# Substitutions in a nanobody against a Lactococcus DUF4649 protein

The target is a DUF4649 family protein from Lactococcus.

Target sequence: MMKLIGKLQNGMTFTEEFDGVNDFLALQQSDYNAIADEIEVVEVKIADEVLDFKGNMGQLYYELMK

Starting nanobody, numbered sequentially along the chain: QVQLVESGGGLVQAGGSLRLSCVVSGSPSKPNVMGWYRQAPGKQRELVAAINNVGSTLYVDSVKGRFTISKDNAKKTVYLQMNSLKPEDTADYFCNLASVRRGGGDVWGQGTQVTVSS

Backbone model:
Amino acid sequence: MMKLIGKLQNGMTFTEEFDGVNDFLALQQSDYNAIADEIEVVEVKIADEVLDFKGNMGQLYYELMK
Amino acid sequence: QVQLVESGGGLVQAGGSLRLSCVVSGSPSKPNVMGWYRQAPGKQRELVAAINNVGSTLYVDSVKGRFTISKDNAKKTVYLQMNSLKPEDTADYFCNLASVRRGGGDVWGQGTQVTVSS
Repeated sequence: MMKLIGKLQNGMTFTEEFDGVNDFLALQQSDYNAIADEIEVVEVKIADEVLDFKGNMGQLYYELMK
Repeated sequence: QVQLVESGGGLVQAGGSLRLSCVVSGSPSKPNVMGWYRQAPGKQRELVAAINNVGSTLYVDSVKGRFTISKDNAKKTVYLQMNSLKPEDTADYFCNLASVRRGGGDVWGQGTQVTVSS
């Protein structure tokens, strides 16, 4: 289980959930369905554990690919 | 195609109330964030209130306690309940749908005018 909270430029947040990290990675490899790279990451949980991460969705993708 | 249609604007005396409605047609990408913006003459468009896919809300300070954003998913409608209206609330009010997807973009309604007389 992976849970994301993102933040738009107007300050409002949204929540997305994935079965696992690999499902997030696969989504981000798509052209249209990927979460936009510039969206700020507020919180990431993987297996109920908060990941210590700061950055946007594009940077999160890079971090988790390594 | 996703379209947004606002209604419920009009002329109201200060202290009065109005309820704006925004009906969503089509199949918007999800998750999304919906909101109300307003633009007064000579001013830039500003956020008034927003609501996200899990029901969390955000309000600008000038409307907190007076305005309430809500949604009815079955009716595909977002509401703005405006109480204790003031002349400074006079503006054109726009419904917005913001996609979080790379291929998605914002959708805007054409606006509904709210005029608050003193």

Nothing here is measured; all structures and outcomes are computed predictions.

## Trial 1: A50→I

Binder A50, in CDR2, rests against target M12. What would you expect A50→I to do to the strength of binding, if anything?

Prediction: Probably weaken it greatly. The variant has no reliable modelled position on the target, which suggests that branched isoleucine is too bulky for the space beside M12. The starting design remains the running best.

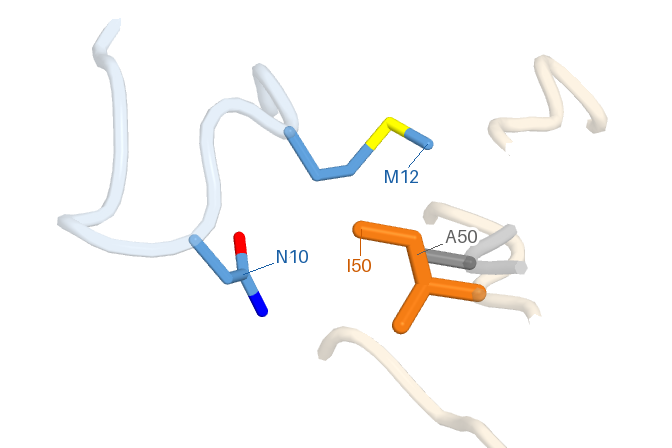
A50→I near target N10 and M12, with the old side chain gray, the new one orange and target residues blue. Throughout, dashed lines are the polar contacts of just the one model drawn; only those that persist from model to model count as bonds in the text.

## Trial 2: N32→L/S56→D

Binder N32, in CDR1, has no consistent target contact, and S56, in CDR2, grazes target M12. Is N32→L/S56→D likely to hurt the interaction?

Prediction: No, it should help, and this variant becomes the running best. L32 also lacks a consistent contact, while D56 only brushes target M12 and T13. These contacts do not explain the gain, and neither substitution can be credited alone.

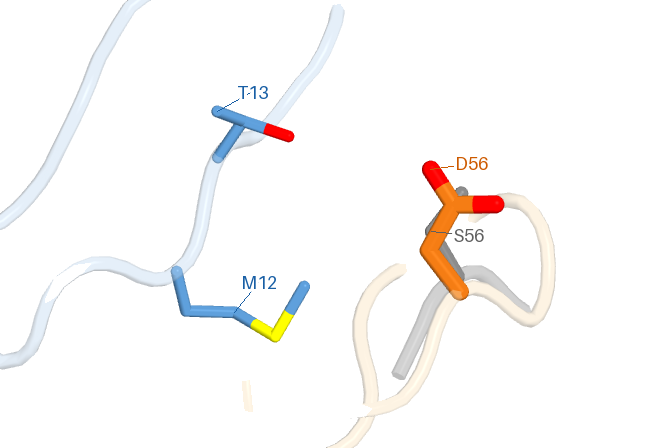
S56→D with target M12 and T13.

## Trial 3: P31→A/A50→F/N52→H

In the binder, P31 lies against target F14 and E16, A50 meets target M12, and N52 contacts target M12 and T13, hydrogen-bonding to the latter's backbone and side chain. Is the P31→A/A50→F/N52→H variant predicted to bind more tightly than the running best?

Prediction: No, much less tightly. No convincing complex emerges. Phenylalanine may crowd position 50 as isoleucine seems to, though the other substitutions could also contribute.

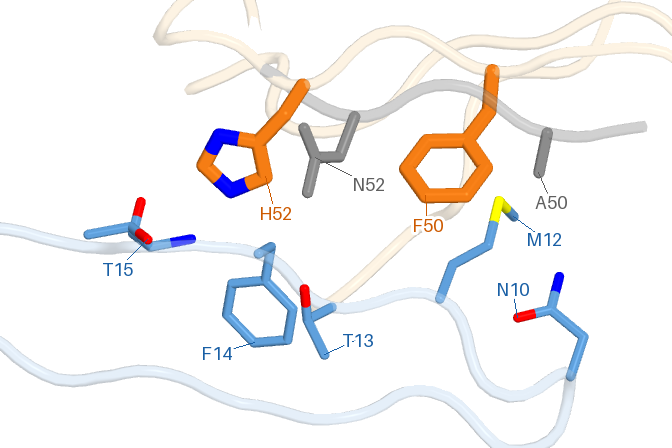
N52→H and A50→F with target N10, M12, T13, F14 and T15.

## Trial 4: K30→D/N53→L/V100→I

Binder K30 skims target E16, and binder N53 hydrogen-bonds to the backbone of target T15. In CDR3, V100 sits against target F14 and shares a backbone hydrogen bond with target A36. Is predicted affinity lower or higher after K30→D/N53→L/V100→I?

Prediction: Higher, and all three substitutions are carried forward. D30 and L53 make no lasting contacts, whereas I100 keeps the valine's contacts and reaches target E16 and I39. Its extra carbon plausibly fills a largely hydrophobic patch better, although this trial cannot separate the three effects.

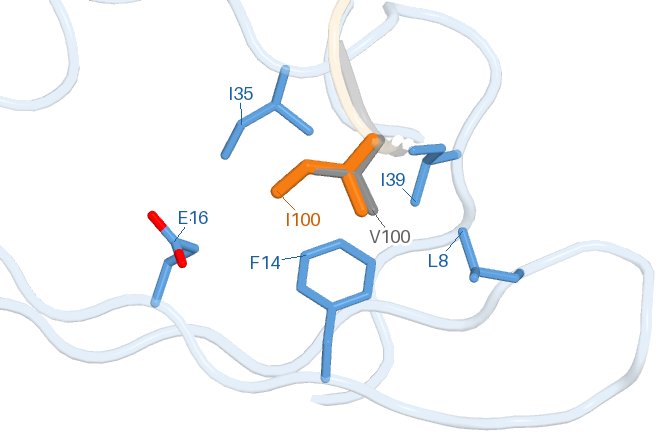
V100→I with target L8, F14, E16, I35 and I39.

## Trial 5: A50→W/D56→N/R102→L

Binder A50 touches target M12, and binder D56 brushes target M12 and T13. In CDR3, R102 forms a salt bridge with target D37, hydrogen-bonds to the target backbone at Q28, S30 and A34, and lies against A34. Going by predicted binding, would you regret ordering A50→W/D56→N/R102→L?

Prediction: Probably; binding should get much worse. The binder cannot be placed with confidence. Tryptophan may overfill position 50, and leucine cannot form a salt bridge, so there are several possible causes.

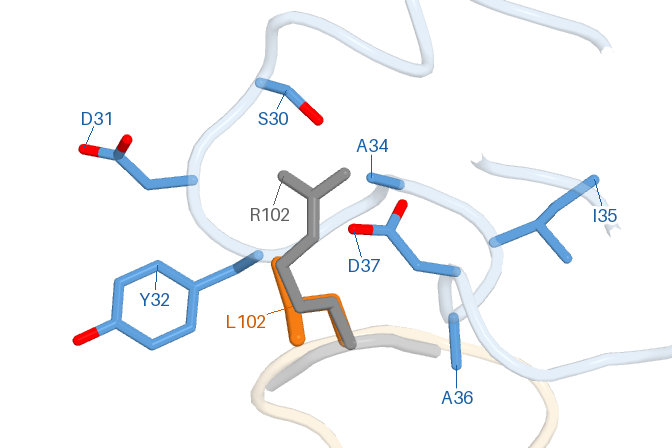
R102→L with target S30, D31, Y32 and A34 through D37.

## Trial 6: R102→Y

Here binder R102, the partner of target D37, changes alone. What effect on binding would you expect from R102→Y?

Prediction: Probably a large weakening. Y102 keeps the backbone bond with target A34 and leans on target A34 and A36, but the salt bridge and the bonds to target Q28 and S30 disappear. The site appears to need arginine's positive charge and hydrogen-bond donors, which aromatic packing does not replace.

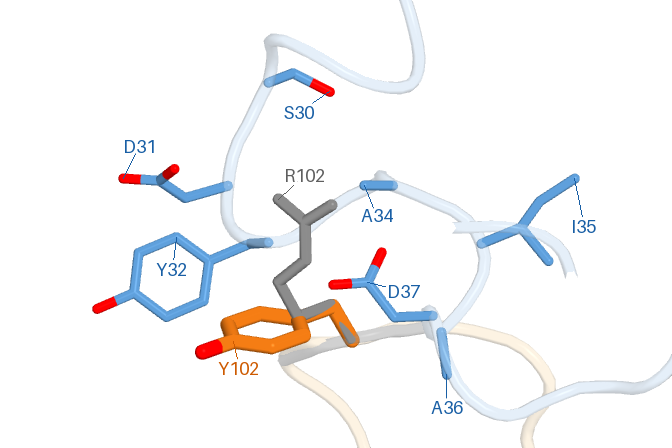
R102→Y with target S30, D31, Y32 and A34 through D37.

## Trial 7: N52→T/I100→N/R101→N

Binder N52 touches target M12 and bonds to the backbone of T13, while binder I100 covers target F14, E16 and I39. Binder R101 forms a salt bridge with target E16 and both touches and hydrogen-bonds to target N33. Is N52→T/I100→N/R101→N likely to hurt the interaction?

Prediction: Yes, it likely hurts badly. There is no dependable bound structure to inspect. Putting polar asparagine against target F14 and I39 is one plausible cost, entangled with the other two changes.

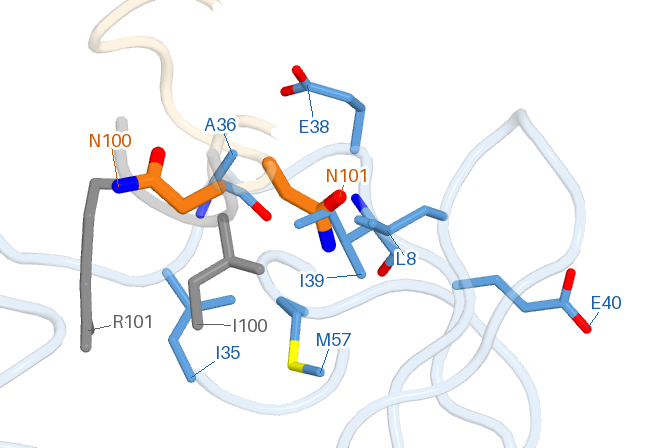
I100→N and R101→N, with the variant laid onto the earlier design's pose, near target L8, I35, A36, E38, I39, E40 and M57.

## Trial 8: R101→Y

Binder R101 pairs with the charge of target E16 and bonds to the backbone of target N33. Should the R101→Y variant bind more tightly than the running best?

Prediction: No, about as tightly, so it is not adopted. Y101 rests against N33 without either polar interaction. The bonds from binder R102 to target S30 and from binder G103 to target Y32 also go. These interactions seem dispensable here, unless tyrosine's packing offsets their loss.

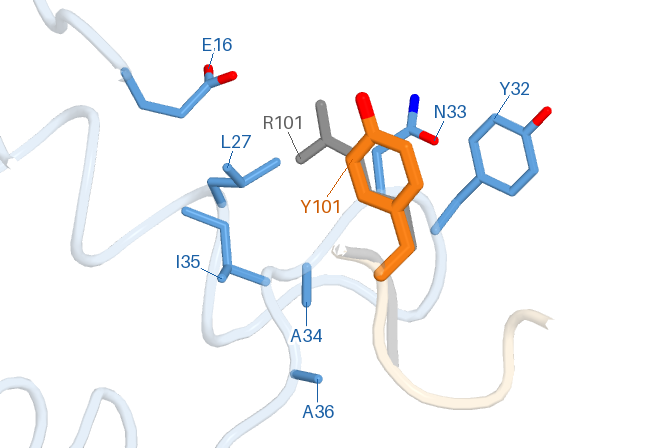
R101→Y with target E16, L27 and Y32 through A36.

## Trial 9: A50→L/S99→Y

Binder A50 abuts target M12, and S99, in CDR3, just reaches target L8. Is modelled affinity lower or higher after A50→L/S99→Y?

Prediction: Far lower. The variant finds no well-defined binding position. This matches the other enlargements of A50 and again suggests crowding, though the bulky Y99 may share the blame.

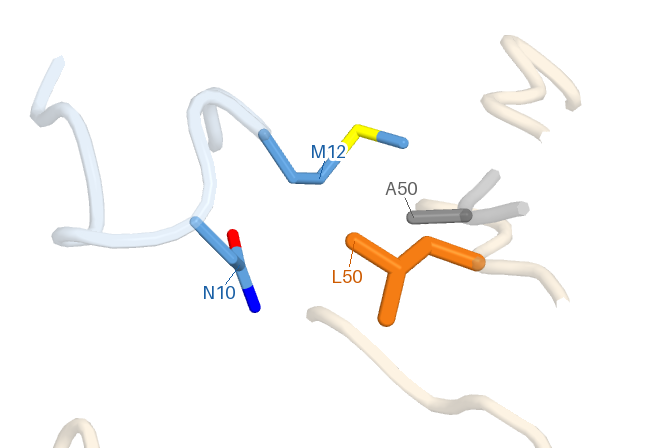
A50→L with target N10 and M12.

## Trial 10: L32→Q/I100→V/R102→L

In the running best, binder L32 grazes target E16, binder I100 meets target F14, E16 and I39, and binder R102 holds target D37 and nearby backbone. Would the binding forecast make you regret ordering L32→Q/I100→V/R102→L?

Prediction: Probably; expected binding falls sharply. Q32 gains contact with target F14 and a bond to the backbone of T15, but V100 loses target E16 and I39, and L102 retains only target A34. Losing the arginine is a likely contributor, given trial 6.

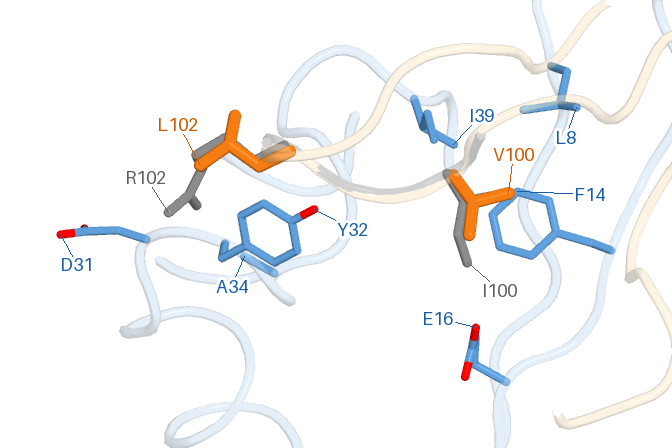
R102→L and I100→V with target L8, F14, E16, D31, Y32, A34 and I39.

## Trial 11: L32→R

Binder L32 makes only glancing contact with the acidic target E16. What, if anything, would you expect L32→R to do to binding?

Prediction: Probably next to nothing, and the running best stands. R32 lies along E16 and forms a salt bridge with it, while binder R101 loses its own bridge to that residue. One ion pair seems simply to replace another.

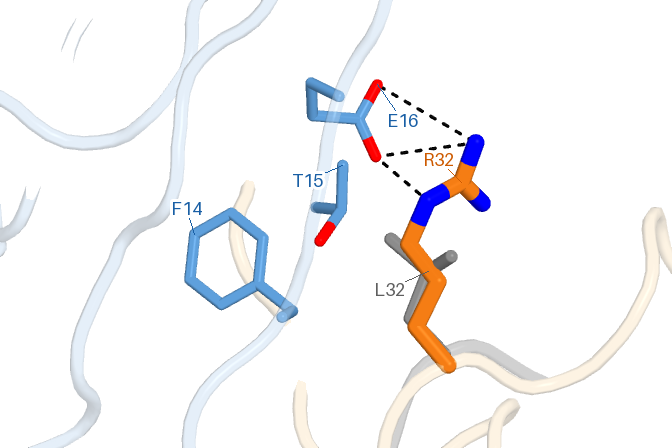
L32→R with target F14, T15 and E16.

## Trial 12: V33→E/N52→Y/G103→V

Binder V33 nestles against target L8 and M12, binder N52 engages target M12 and T13, and binder G103 shares a backbone hydrogen bond with target Y32. Is V33→E/N52→Y/G103→V likely to harm the interaction?

Prediction: Yes, probably severely. No trustworthy bound arrangement results. Glutamate may bury a charge among hydrophobic residues, tyrosine may be too large, and valine may restrict a loop shape that glycine allows. Their individual costs are unknown.

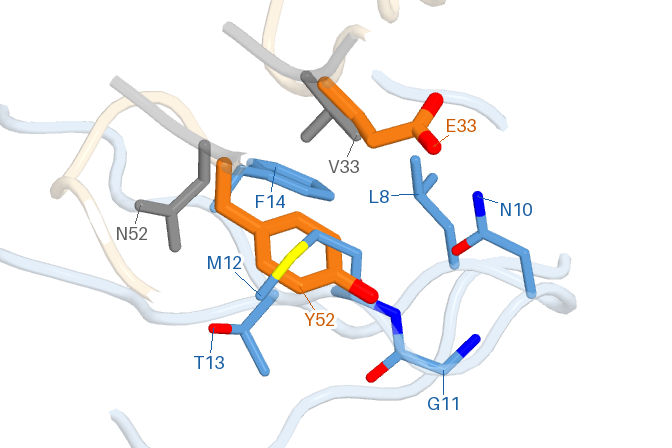
V33→E and N52→Y, with the variant laid onto the earlier design's pose, near target L8 and N10 through F14.

## Trial 13: T57→N/I100→V

Binder T57, in CDR2, lightly touches target M12, while binder I100 spans target F14, E16 and I39. Is the T57→N/I100→V variant expected to bind more tightly than the running best?

Prediction: No, less tightly. N57 still skims M12. V100 keeps F14 and its backbone bond with target A36 but gives up E16 and I39. The reduced packing is the likelier cause, even though binder L32 now contacts F14.

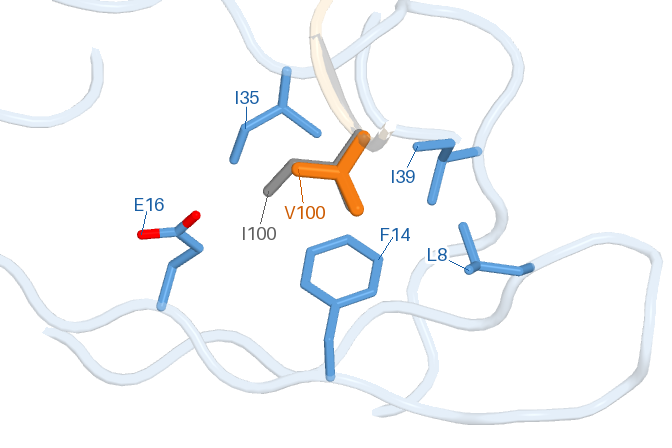
I100→V with target L8, F14, E16, I35 and I39.

## Trial 14: A50→M/R102→F

Binder A50 adjoins target M12, and binder R102 bonds with target Q28, S30, A34 and D37. Is computed affinity lower or higher after A50→M/R102→F?

Prediction: Much lower. The model gives no credible placement. Even flexible methionine may be too big at position 50, and phenylalanine offers D37 no complementary charge; either could account for a large loss.

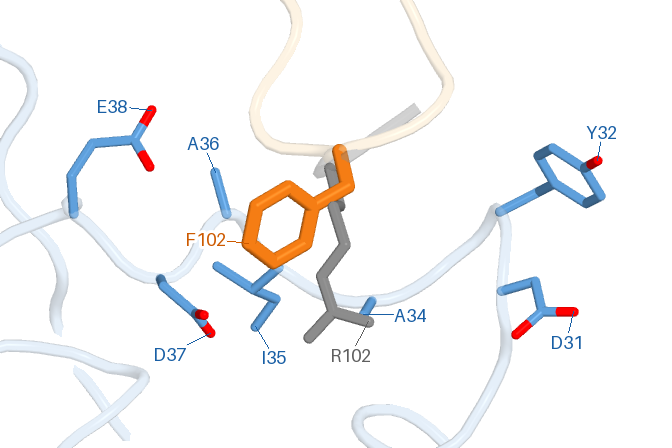
R102→F with target D31, Y32 and A34 through E38.

## Trial 15: I51→L/I100→Y

Binder I51 has marginal contact with target M12, and binder I100 fits against target F14, E16 and I39. On predicted binding, is I51→L/I100→Y an order you would regret?

Prediction: Probably; binding should get worse. L51 stays marginal, while Y100 keeps the isoleucine's contacts, adds target L8 and I35, and hydrogen-bonds to E16. The contacts do not explain the decline. The ring may fit with strain, or L51 may disturb the binder's own packing.

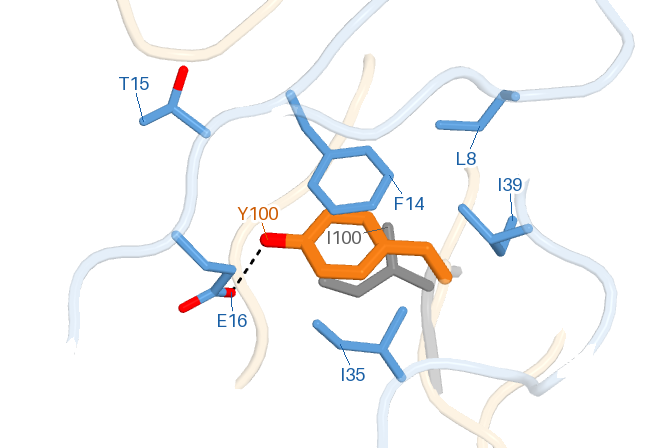
I100→Y with target L8, F14, T15, E16, I35 and I39.

## Trial 16: G104→M

Binder G104, in CDR3, only brushes target Y32. How would you expect G104→M to affect binding strength?

Prediction: Probably hardly at all, so glycine stays. M104 finds no stable partner, and the backbone bond between binder G103 and target Y32 is lost. As in trial 8, that bond appears to be expendable.

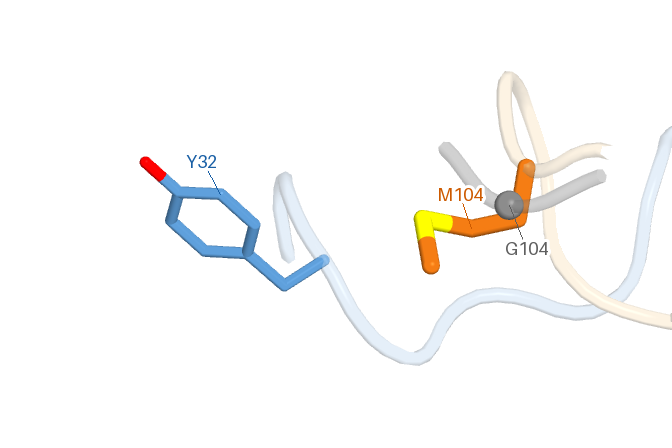
G104→M with target Y32.

## Trial 17: I100→V

Binder I100, which contacts target F14, E16 and I39, now reverts on its own. Should the I100→V variant bind more tightly than the running best?

Prediction: No, less tightly. V100 retains F14 and the backbone bond with target A36 but loses E16 and I39, while binder L32 picks up F14. This isolates the advantage of isoleucine over valine, which probably comes from its longer reach across the patch.

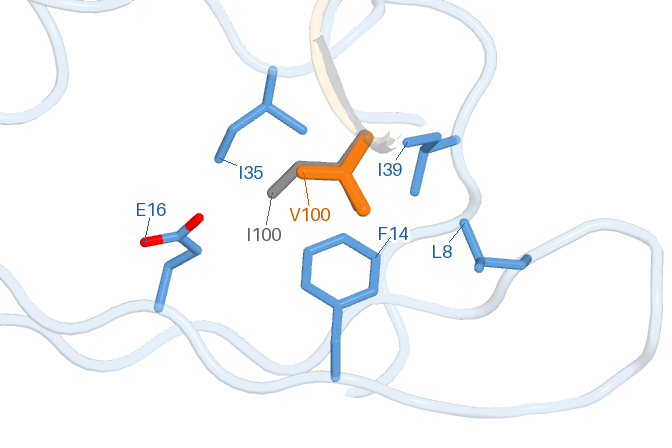
I100→V beside target L8, F14, E16, I35 and I39.

## Trial 18: S99→D

Binder S99 scarcely contacts target L8. Is S99→D likely to hurt the interaction?

Prediction: No, it should help, and the variant becomes the running best. D99 has no persistent target contact, but its neighbours' contacts shift. Binder R101 now lies against target Y32, giving up its salt bridge with target E16 and its bond to target N33, and binder R102 gains a backbone bond with Y32. The benefit may be indirect, through the shape of CDR3.

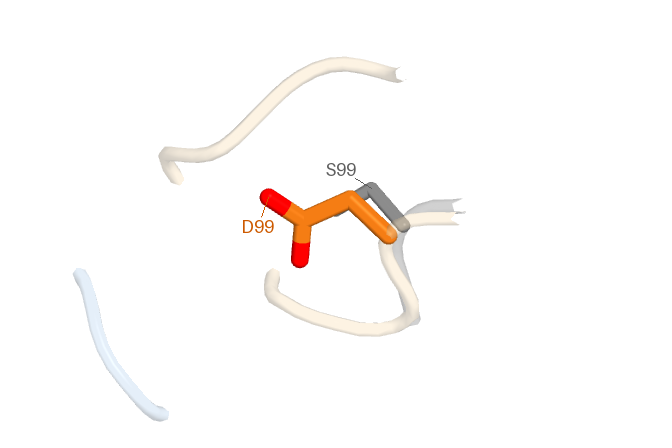
S99→D, with no target residue close enough to be drawn.

## What this target wants from a binder

The best design overall comes from trial 18. It carries K30→D/N32→L/N53→L/S56→D/S99→D/V100→I and is predicted to bind far better than the starting nanobody.

Final sequence: QVQLVESGGGLVQAGGSLRLSCVVSGSPSDPLVMGWYRQAPGKQRELVAAINLVGDTLYVDSVKGRFTISKDNAKKTVYLQMNSLKPEDTADYFCNLADIRRGGGDVWGQGTQVTVSS

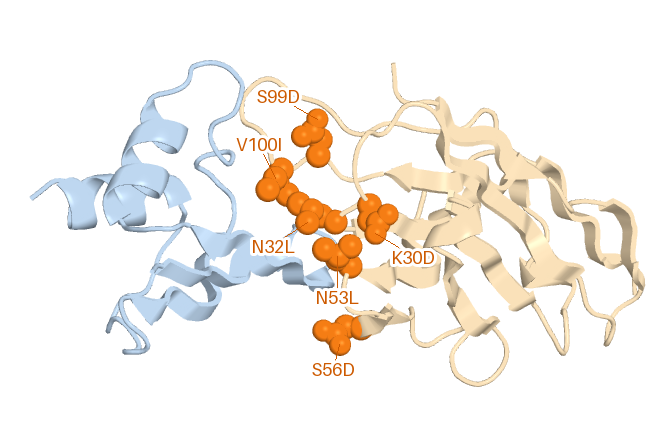
The whole final complex, with the target pale blue, the binder pale orange and side chains that differ from the start as orange spheres.

The predictions favor a CDR3 that pairs its backbone with target Y32, A34 and A36 and presents two key side chains. At binder position 100 they favor isoleucine, a medium-sized hydrophobic residue that reaches target F14, E16 and I39. At 102 they favor arginine, which engages target D37 and the backbone of Q28 and S30. Aspartate at 99 helps, apparently indirectly, while tyrosine at 101 and methionine at 104 are tolerated.

Around target M12, the favored design keeps a small A50, hydrophobic V33 and L58, and an N52 that bonds to the backbone of target T13. Framework Y37 and L47 meet target N10. Of these binder positions, only 50 is tested alone. Binder D30, L32, L53 and D56 arrive in groups, so their separate benefits are uncertain.

The predictions argue against enlarging A50, shortening I100 or replacing R102 with a hydrophobic or aromatic residue. Extra contacts alone are a poor guide, since the Y100 variant touches more of the target yet is predicted to bind less well.